User: The target is a dinitrogenase iron-molybdenum cofactor biosynthesis protein from Chloroflexota.

Target sequence: MIIIITSQSKDLESQPNPQFGRTPYFIKYNLESDEWEALENPAQKEPGGAGIAAAQFVIDNNAKAVVSGRFGPNAHNVLRTAGVELLTFDANCESIKQVIKFYKEGSLTKG

Starting nanobody, numbered sequentially: EVQLVESGGGLVQAGGFLRLSCELRGSISGRYIMAWFRQAPGKEREFVAGMYSNTRYAEFVKGRFTISRDNAKSTVYLQMSSLKPEDTAIYFCARLDFPLSNGGVKLEEYWGRGTQVTVSS

Computed backbone of the complex, before any changes:
């Protein structure tokens, strides 16, 4: 079971990135194995439609859920229609590791 | 213009099967997502199954439903098996088209009228 978290950098100590579409990295985390990888966001530099392109990338990477600070309306619509759960982290989250902890605890807000 | 026409709903006993069909009428160009949603009385519409680059299923499906596509017939199917009373709902076909225009970000969303599925115990 895969979750994807928007991240400013490449590791679990990275700060989460509050923007979905133009996040520099996605952290792809396997909830069952605790294995993970950082993926560069191919949509970050799109001249337009970054939210749509980022959502397509997340879907292609088999995310059950995606966690970010906020989602634009187009990204929200694409992800919802594809059956990806959208969750938001609090602006106070300091690391990807903390976001994962809150996800496992069920304390993240639906986005 | 795109139109979605669902069929195949009906009354079935628990443990039974149904195949829902969603016929796509109109132009089919570009990239899009096809999905099935359902709405039980008094509940919000919820995702059941989707098809884009891969197939996806809601957790409650638990391997009982299969989404598939027949491009020659322009039809998307939901094969339902091991049906339970809690599967009783109106099932909607949905399509989300990605526009091809440069810099354009307008999504086109289409919904069918729905088909009733009733599962008796």
């Amino acid at each position: 079971m895969i979750i994807i978290i928007t991240s400013q950098s490449k590791d679990l100590e990275s700060q989460p990135n509050p923007q979905f579409g133009r996040t520099p990295y996605f952290i792809k985390y396997n909830l069952e194995s605790d294995e993970w990888e950082a993926l560069e966001n191919p949509a970050q530099k799109e001249p337009g439609g970054a939210g749509i392109a980022a959502a397509q990338f997340v879907i292609d990477n088999n995310a059950k859920a995606v966690v970010s600070g906020r989602f634009g309306p187009n990204a929200h619509n694409v992800l919802r229609t594809a059956g990806v759960e959208l969750l938001t982290f609090d602006a106070n989250c300091e690391s990807i590791k903390q976001v994962i902890k809150f996800y496992k605890e069920g304390s993240l807000t639906k986005g | 213009e795109v139109q979605l026409v669902e069929s195949g709903g009906g009354l079935v006993q628990a443990g039974g099967f149904l195949r829902l069909s969603c016929e796509l009428r109109g132009s089919i160009s570009g990239r899009y997502i096809m999905a099935w949603f359902r709405q039980a009385p008094g509940k919000e519409r919820e995702f059941v199954a989707g098809m884009y680059s891969n197939t996806r299923y809601a957790e409650f499906v638990k391997g009982r439903f299969t989404i598939s596509r027949d491009n020659a017939k322009s039809t998307v199917y939901l094969q339902m098996s091991s049906l339970k009373p809690e599967d009783t709902a109106i099932y909607f076909c949905a399509r989300l088209d990605f526009p091809l225009s440069n810099g354009g970000v307008k999504l086109e969303e289409y919904w069918g009228r729905g088909t009733q599925v009733t599962v008796s115990s």

Advisor: Every structure here, and every gain, loss or tie, is computed rather than measured.

User: Would you expect Ile33→Arg to loosen this binder's hold on the target?

Advisor: Yes, the predicted hold loosens greatly. Ile33 in CDR1 rests against the target's Thr81 and Ala82, and with arginine no reliable binding arrangement emerges. A long, charged side chain probably suits this small, mostly nonpolar patch poorly.

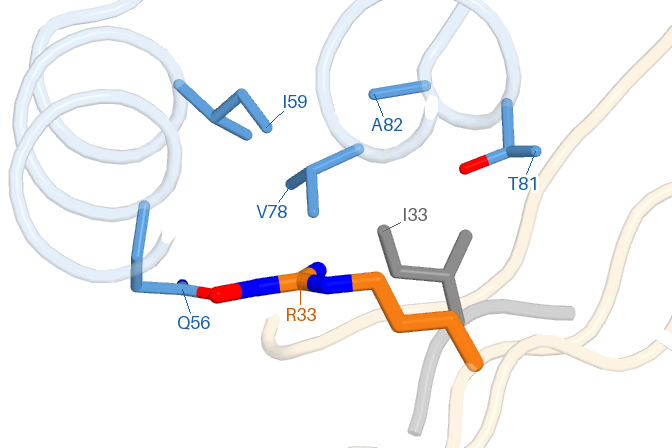
Ile33→Arg near the target's Thr81 and Ala82, with the old side chain gray, the new one orange and target residues blue. Dashes in these pictures mark polar contacts in a single prediction; the discussion ignores those that don't recur across predictions.

User: Would Phe98→Tyr make the binder better?

Advisor: Probably not; it looks worse. Phe98 in CDR3 lies against the target's Ile52, Gln56 and Val78, while tyrosine keeps only Ile52. The added hydroxyl may be awkward to bury there.

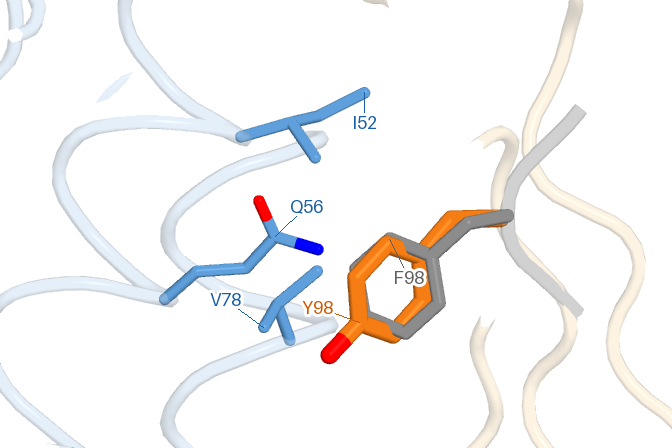
Phe98→Tyr beside the target's Ile52, Gln56 and Val78.

User: What does Val105→Arg + Glu109→Leu do to affinity?

Advisor: It raises predicted affinity, and this mutant becomes the baseline. In CDR3, Val105 only brushes the target's Gly48, Gly49 and Ile52, whereas arginine settles against Ile52, plausibly using its long hydrocarbon stem. Leu109 gives up glutamate's salt bridge to the target's Arg80 and just grazes Thr81. Neither replacement can be credited alone.

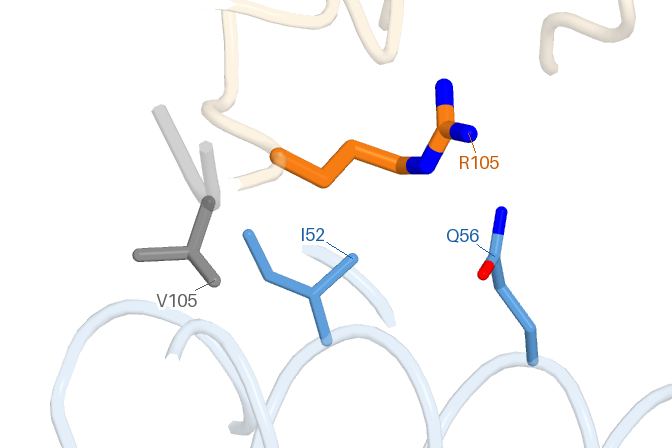
Val105→Arg near the target's Ile52 and Gln56, with the old binder overlaid on the new pose.

User: Tell me plainly whether Ala35→Gly + Leu107→Thr helps or harms binding.

Advisor: It harms predicted binding. Position 35 in CDR1 skims the target's Thr81 either way. In CDR3, Thr107 gains hydrogen bonds to the target's Asn74 and Asn77 but loses leucine's contact with Val78. Elsewhere, the binder's Arg31 loses a salt bridge to the target's Asp60. The new bonds apparently don't repay the losses, though either replacement could be responsible.

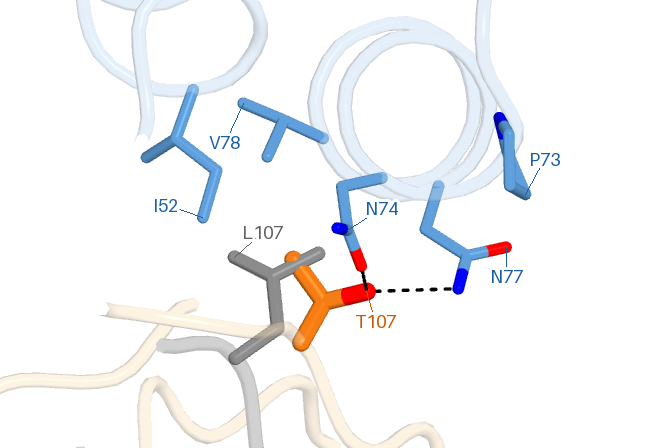
Leu107→Thr among the target's Ile52, Asn74, Asn77 and Val78.

User: Would the Ile33→His mutant bind more weakly than the baseline, or more strongly?

Advisor: More weakly, by prediction. Histidine makes no lasting target contact where isoleucine meets Thr81 and Ala82. Together with the arginine result, this suggests the spot prefers a compact hydrophobic side chain.

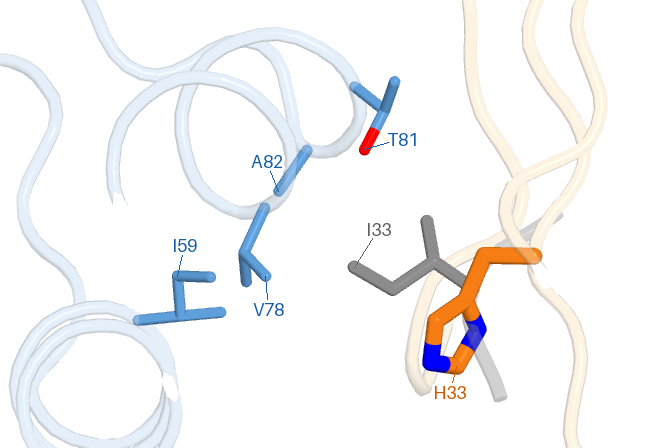
Ile33→His near the target's Thr81 and Ala82.

User: Does Gly104→Ile compromise recognition of the target?

Advisor: No, predicted recognition improves, and the baseline takes on Ile104. Glycine at this CDR3 position has no consistent contact, while isoleucine reaches the target's loop at Gly48. Covering that backbone may add useful packing, even though the binder's Leu107 slips off the target's Val78.

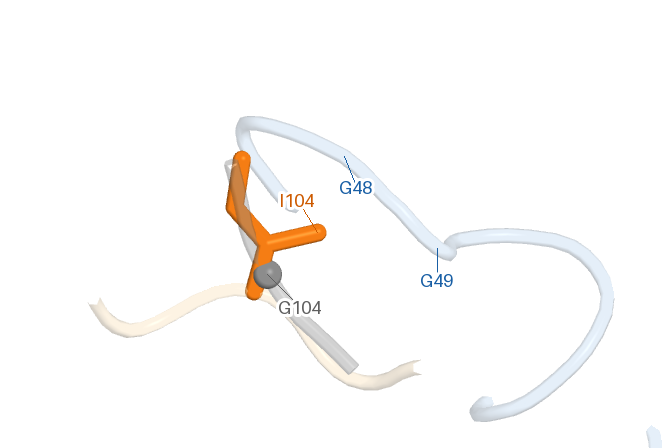
Gly104→Ile beside the target's Gly48 and Gly49.

User: Would you expect Tyr52→Ile to loosen the hold?

Advisor: Yes, it loosens sharply in the model. The binder's Tyr52, in CDR2, hydrogen-bonds to the target's Gln56 and leans on Ile59. Isoleucine keeps only the Ile59 contact, and neighboring Ser53 and Asn54 lose their hydrogen bonds to the target's Asp60 and Asn62. Tyrosine may help position the whole loop.

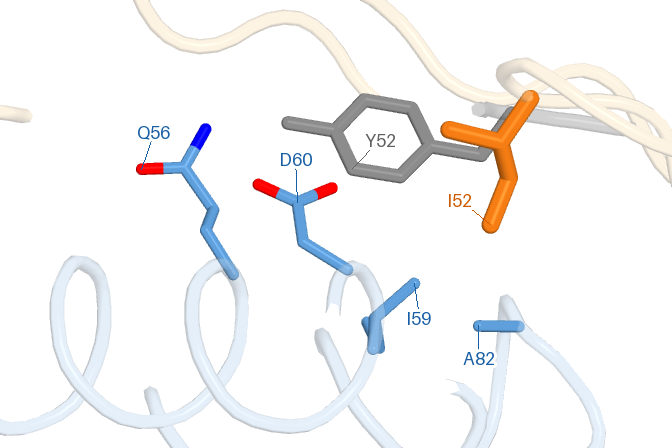
Tyr52→Ile near the target's Gln56, Ile59 and Asp60.

User: Would Phe98→Thr + Leu107→Tyr make the binder better?

Advisor: Probably not; it looks far worse. Thr98 merely grazes the target's Gln56, abandoning Ile52 and Val78, while Tyr107 loses leucine's contacts with Ile52 and Asn74. The binder also shifts on the target. Disrupting CDR3's hydrophobic packing is a likely cause, but the two effects can't be separated.

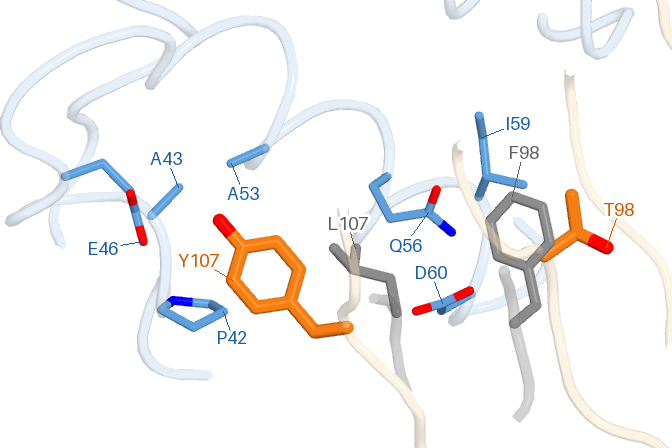
Phe98→Thr + Leu107→Tyr near the target's Glu46, Ala53 and Gln56, with the old binder overlaid on the new pose.

User: What does Asn54→Ser do to affinity?

Advisor: It leaves predicted affinity about the same, so Asn54 stays. This CDR2 asparagine hydrogen-bonds to the target's Asn62 and the backbone of Ile59, whereas serine hardly reaches Asn62. Those bonds may be worth little more than bonds to water.

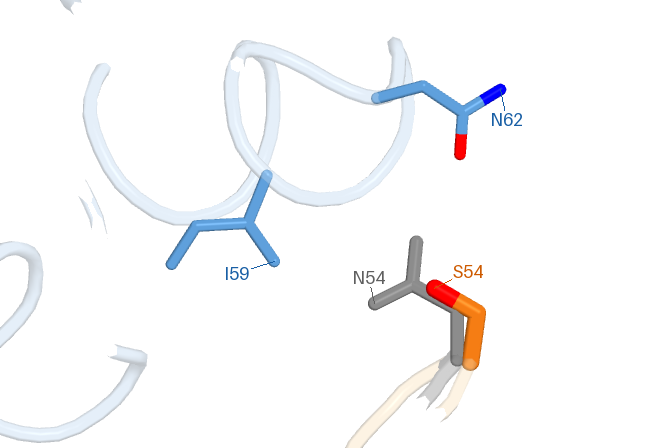
Asn54→Ser beside the target's Ile59 and Asn62.

User: Does Arg31→Thr help or harm binding?

Advisor: It harms computed binding. Arg31 in CDR1 forms a salt bridge with the target's Asp60, while the short, neutral threonine only brushes Gln56. The charge pair seems worth keeping.

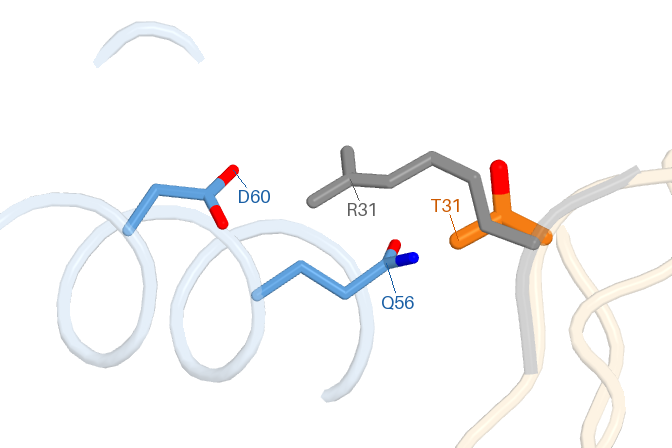
Arg31→Thr near the target's Gln56 and Asp60.

User: Would the Lys106→Tyr mutant bind more weakly or more strongly?

Advisor: Probably neither; the predictions are roughly equal, and Lys106 stays. Both side chains at this CDR3 position only skim the target's Ile52, which may explain why exchanging a charge for a ring matters so little.

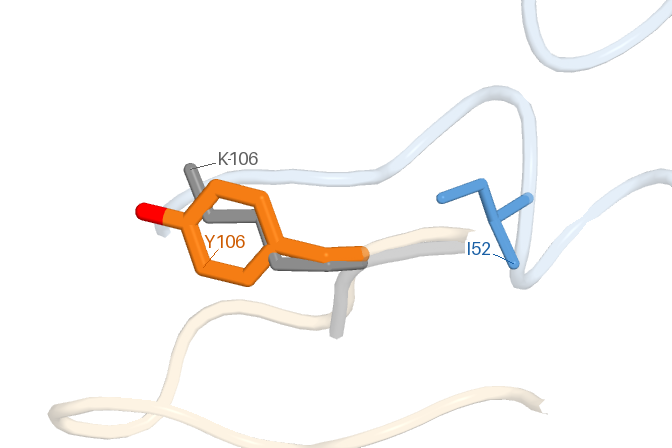
Lys106→Tyr near the target's Ile52.

User: Does Tyr52→His compromise recognition?

Advisor: Yes, modelled recognition suffers. Histidine still meets the target's Ile59 but misses the hydrogen bond to Gln56, and the binder's Ser53 again loses the target's Asp60. A shorter polar ring apparently can't match tyrosine's reach.

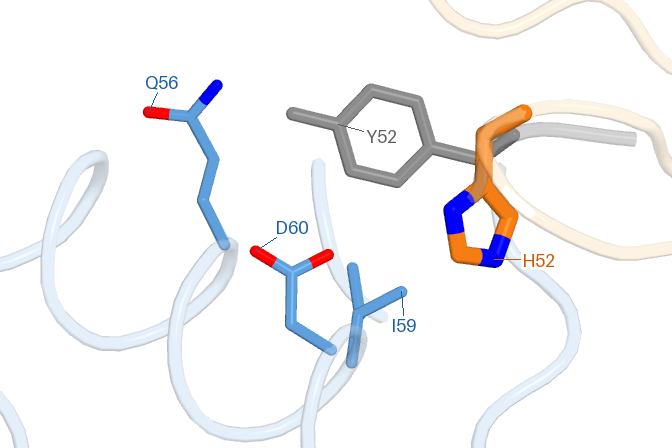
Tyr52→His near the target's Gln56, Ile59 and Asp60.

User: Would you expect Tyr52→Gly + Leu96→Val to loosen the hold?

Advisor: Yes, the expected hold loosens. Glycine gives up the target's Gln56 and Ile59 entirely. In CDR3, the shorter Val96 keeps the target's Thr81 but loses leucine's contact with Val78. Both losses could matter, and the contacts don't explain why this mutant suffers less than Tyr52→Ile.

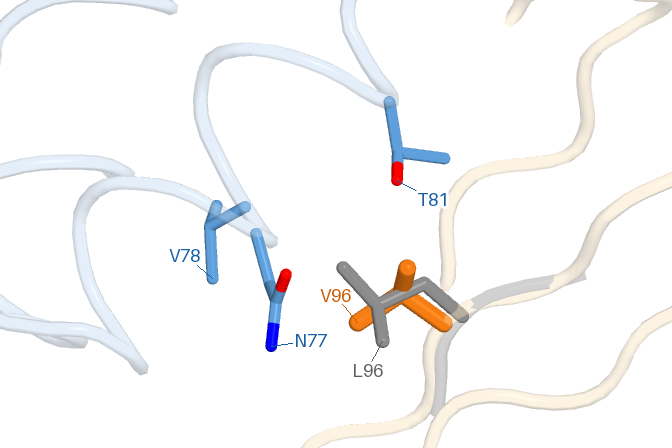
Leu96→Val beside the target's Asn77, Val78 and Thr81.

User: Would Leu107→Ile make the binder better?

Advisor: Probably, yes; predicted binding improves, and Ile107 joins the baseline. Isoleucine retains leucine's contacts with the target's Ile52 and Asn74 and adds Asn77. With size and hydrophobicity unchanged, its branching presumably fits this helical surface better.

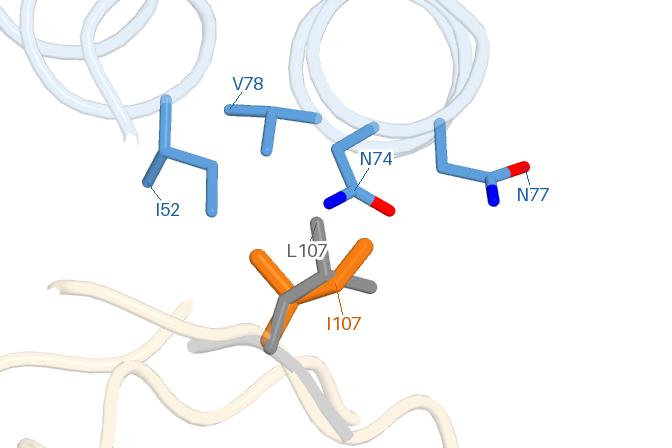
Leu107→Ile among the target's Ile52, Asn74, Asn77 and Val78.

User: What does Leu96→Phe do to affinity?

Advisor: It greatly reduces predicted affinity. Phenylalanine keeps the target's Val78 and Thr81 and adds Asn77, but the binder's Ile104, Arg105 and Ile107 lose contact with the target's Gly48, Ile52 and Asn77, respectively. The bulky ring probably pushes the rest of CDR3 out of place.

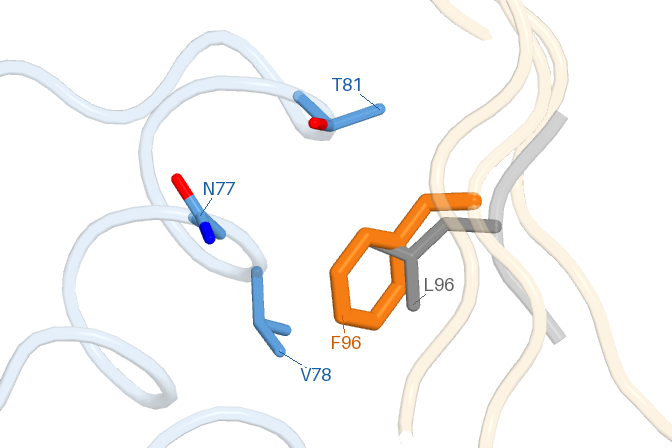
Leu96→Phe beside the target's Asn77, Val78 and Thr81.

User: Does Ile107→Thr + Leu109→Tyr help or harm binding?

Advisor: It harms predicted binding severely. The binder adopts a different pose: position 107 leaves the target's Ile52, Asn74 and Asn77, position 109 leaves Thr81, and both land on Gln56. Losing the hydrophobic side chain at 107 may contribute, but neither replacement is isolated.

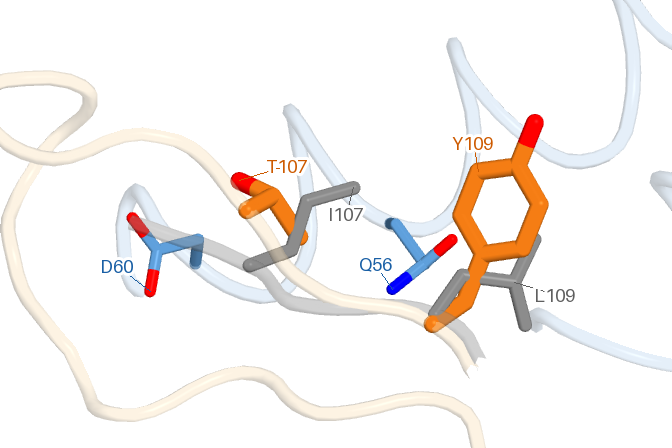
Ile107→Thr + Leu109→Tyr near the target's Gln56 and Asp60, with the old binder overlaid on the new pose.

User: Which design comes out best overall?

Advisor: The one carrying Gly104→Ile + Val105→Arg + Leu107→Ile + Glu109→Leu, all in CDR3. It is predicted to bind far better than the starting nanobody, with a confidently modelled interface.

Final sequence: EVQLVESGGGLVQAGGFLRLSCELRGSISGRYIMAWFRQAPGKEREFVAGMYSNTRYAEFVKGRFTISRDNAKSTVYLQMSSLKPEDTAIYFCARLDFPLSNGIRKIELYWGRGTQVTVSS

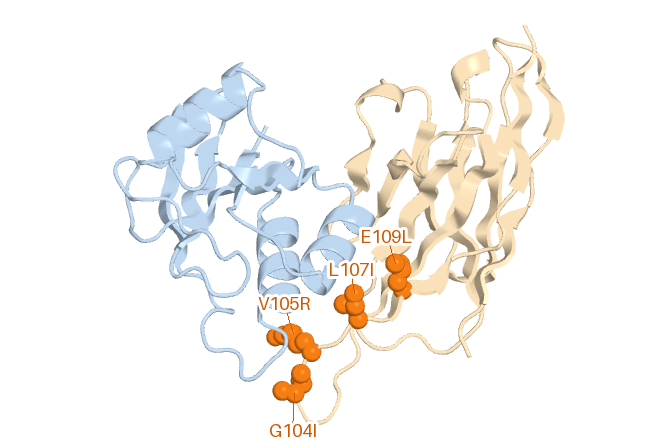
The final complex, with the target pale blue, the binder pale orange and the side chains that differ from the start as orange spheres.

User: What does this target want from a binder?

Advisor: The predictions favor well-fitted hydrophobic side chains against its helices. The binder's Ile33 covers the target's Thr81 and Ala82, Leu96 meets Val78 and Thr81, Phe98 spans Ile52, Gln56 and Val78, and Ile107 meets Ile52, Asn74 and Asn77. Framework Phe37 and Phe47 add packing along the target's Arg80 to Gly83, though neither is varied here.

They also favor extending CDR3 contacts to the target's loop, with Ile104 against Pro47 and Gly48. Arg105 pairs with the target's Glu46 in the final model, although its benefit remains entangled with Leu109's. The main polar supports appear to be the binder's Tyr52, bonded to the target's Gln56, and Arg31, paired with the target's Asp60. Binder positions 54 and 106 tolerate the replacements tried.

The predictions argue against charged or polar side chains at 33, a bulky ring at 96, an added hydroxyl at 98, and giving up Tyr52 or Arg31. Threonine and tyrosine at 107 also look risky, though both appear only in paired replacements.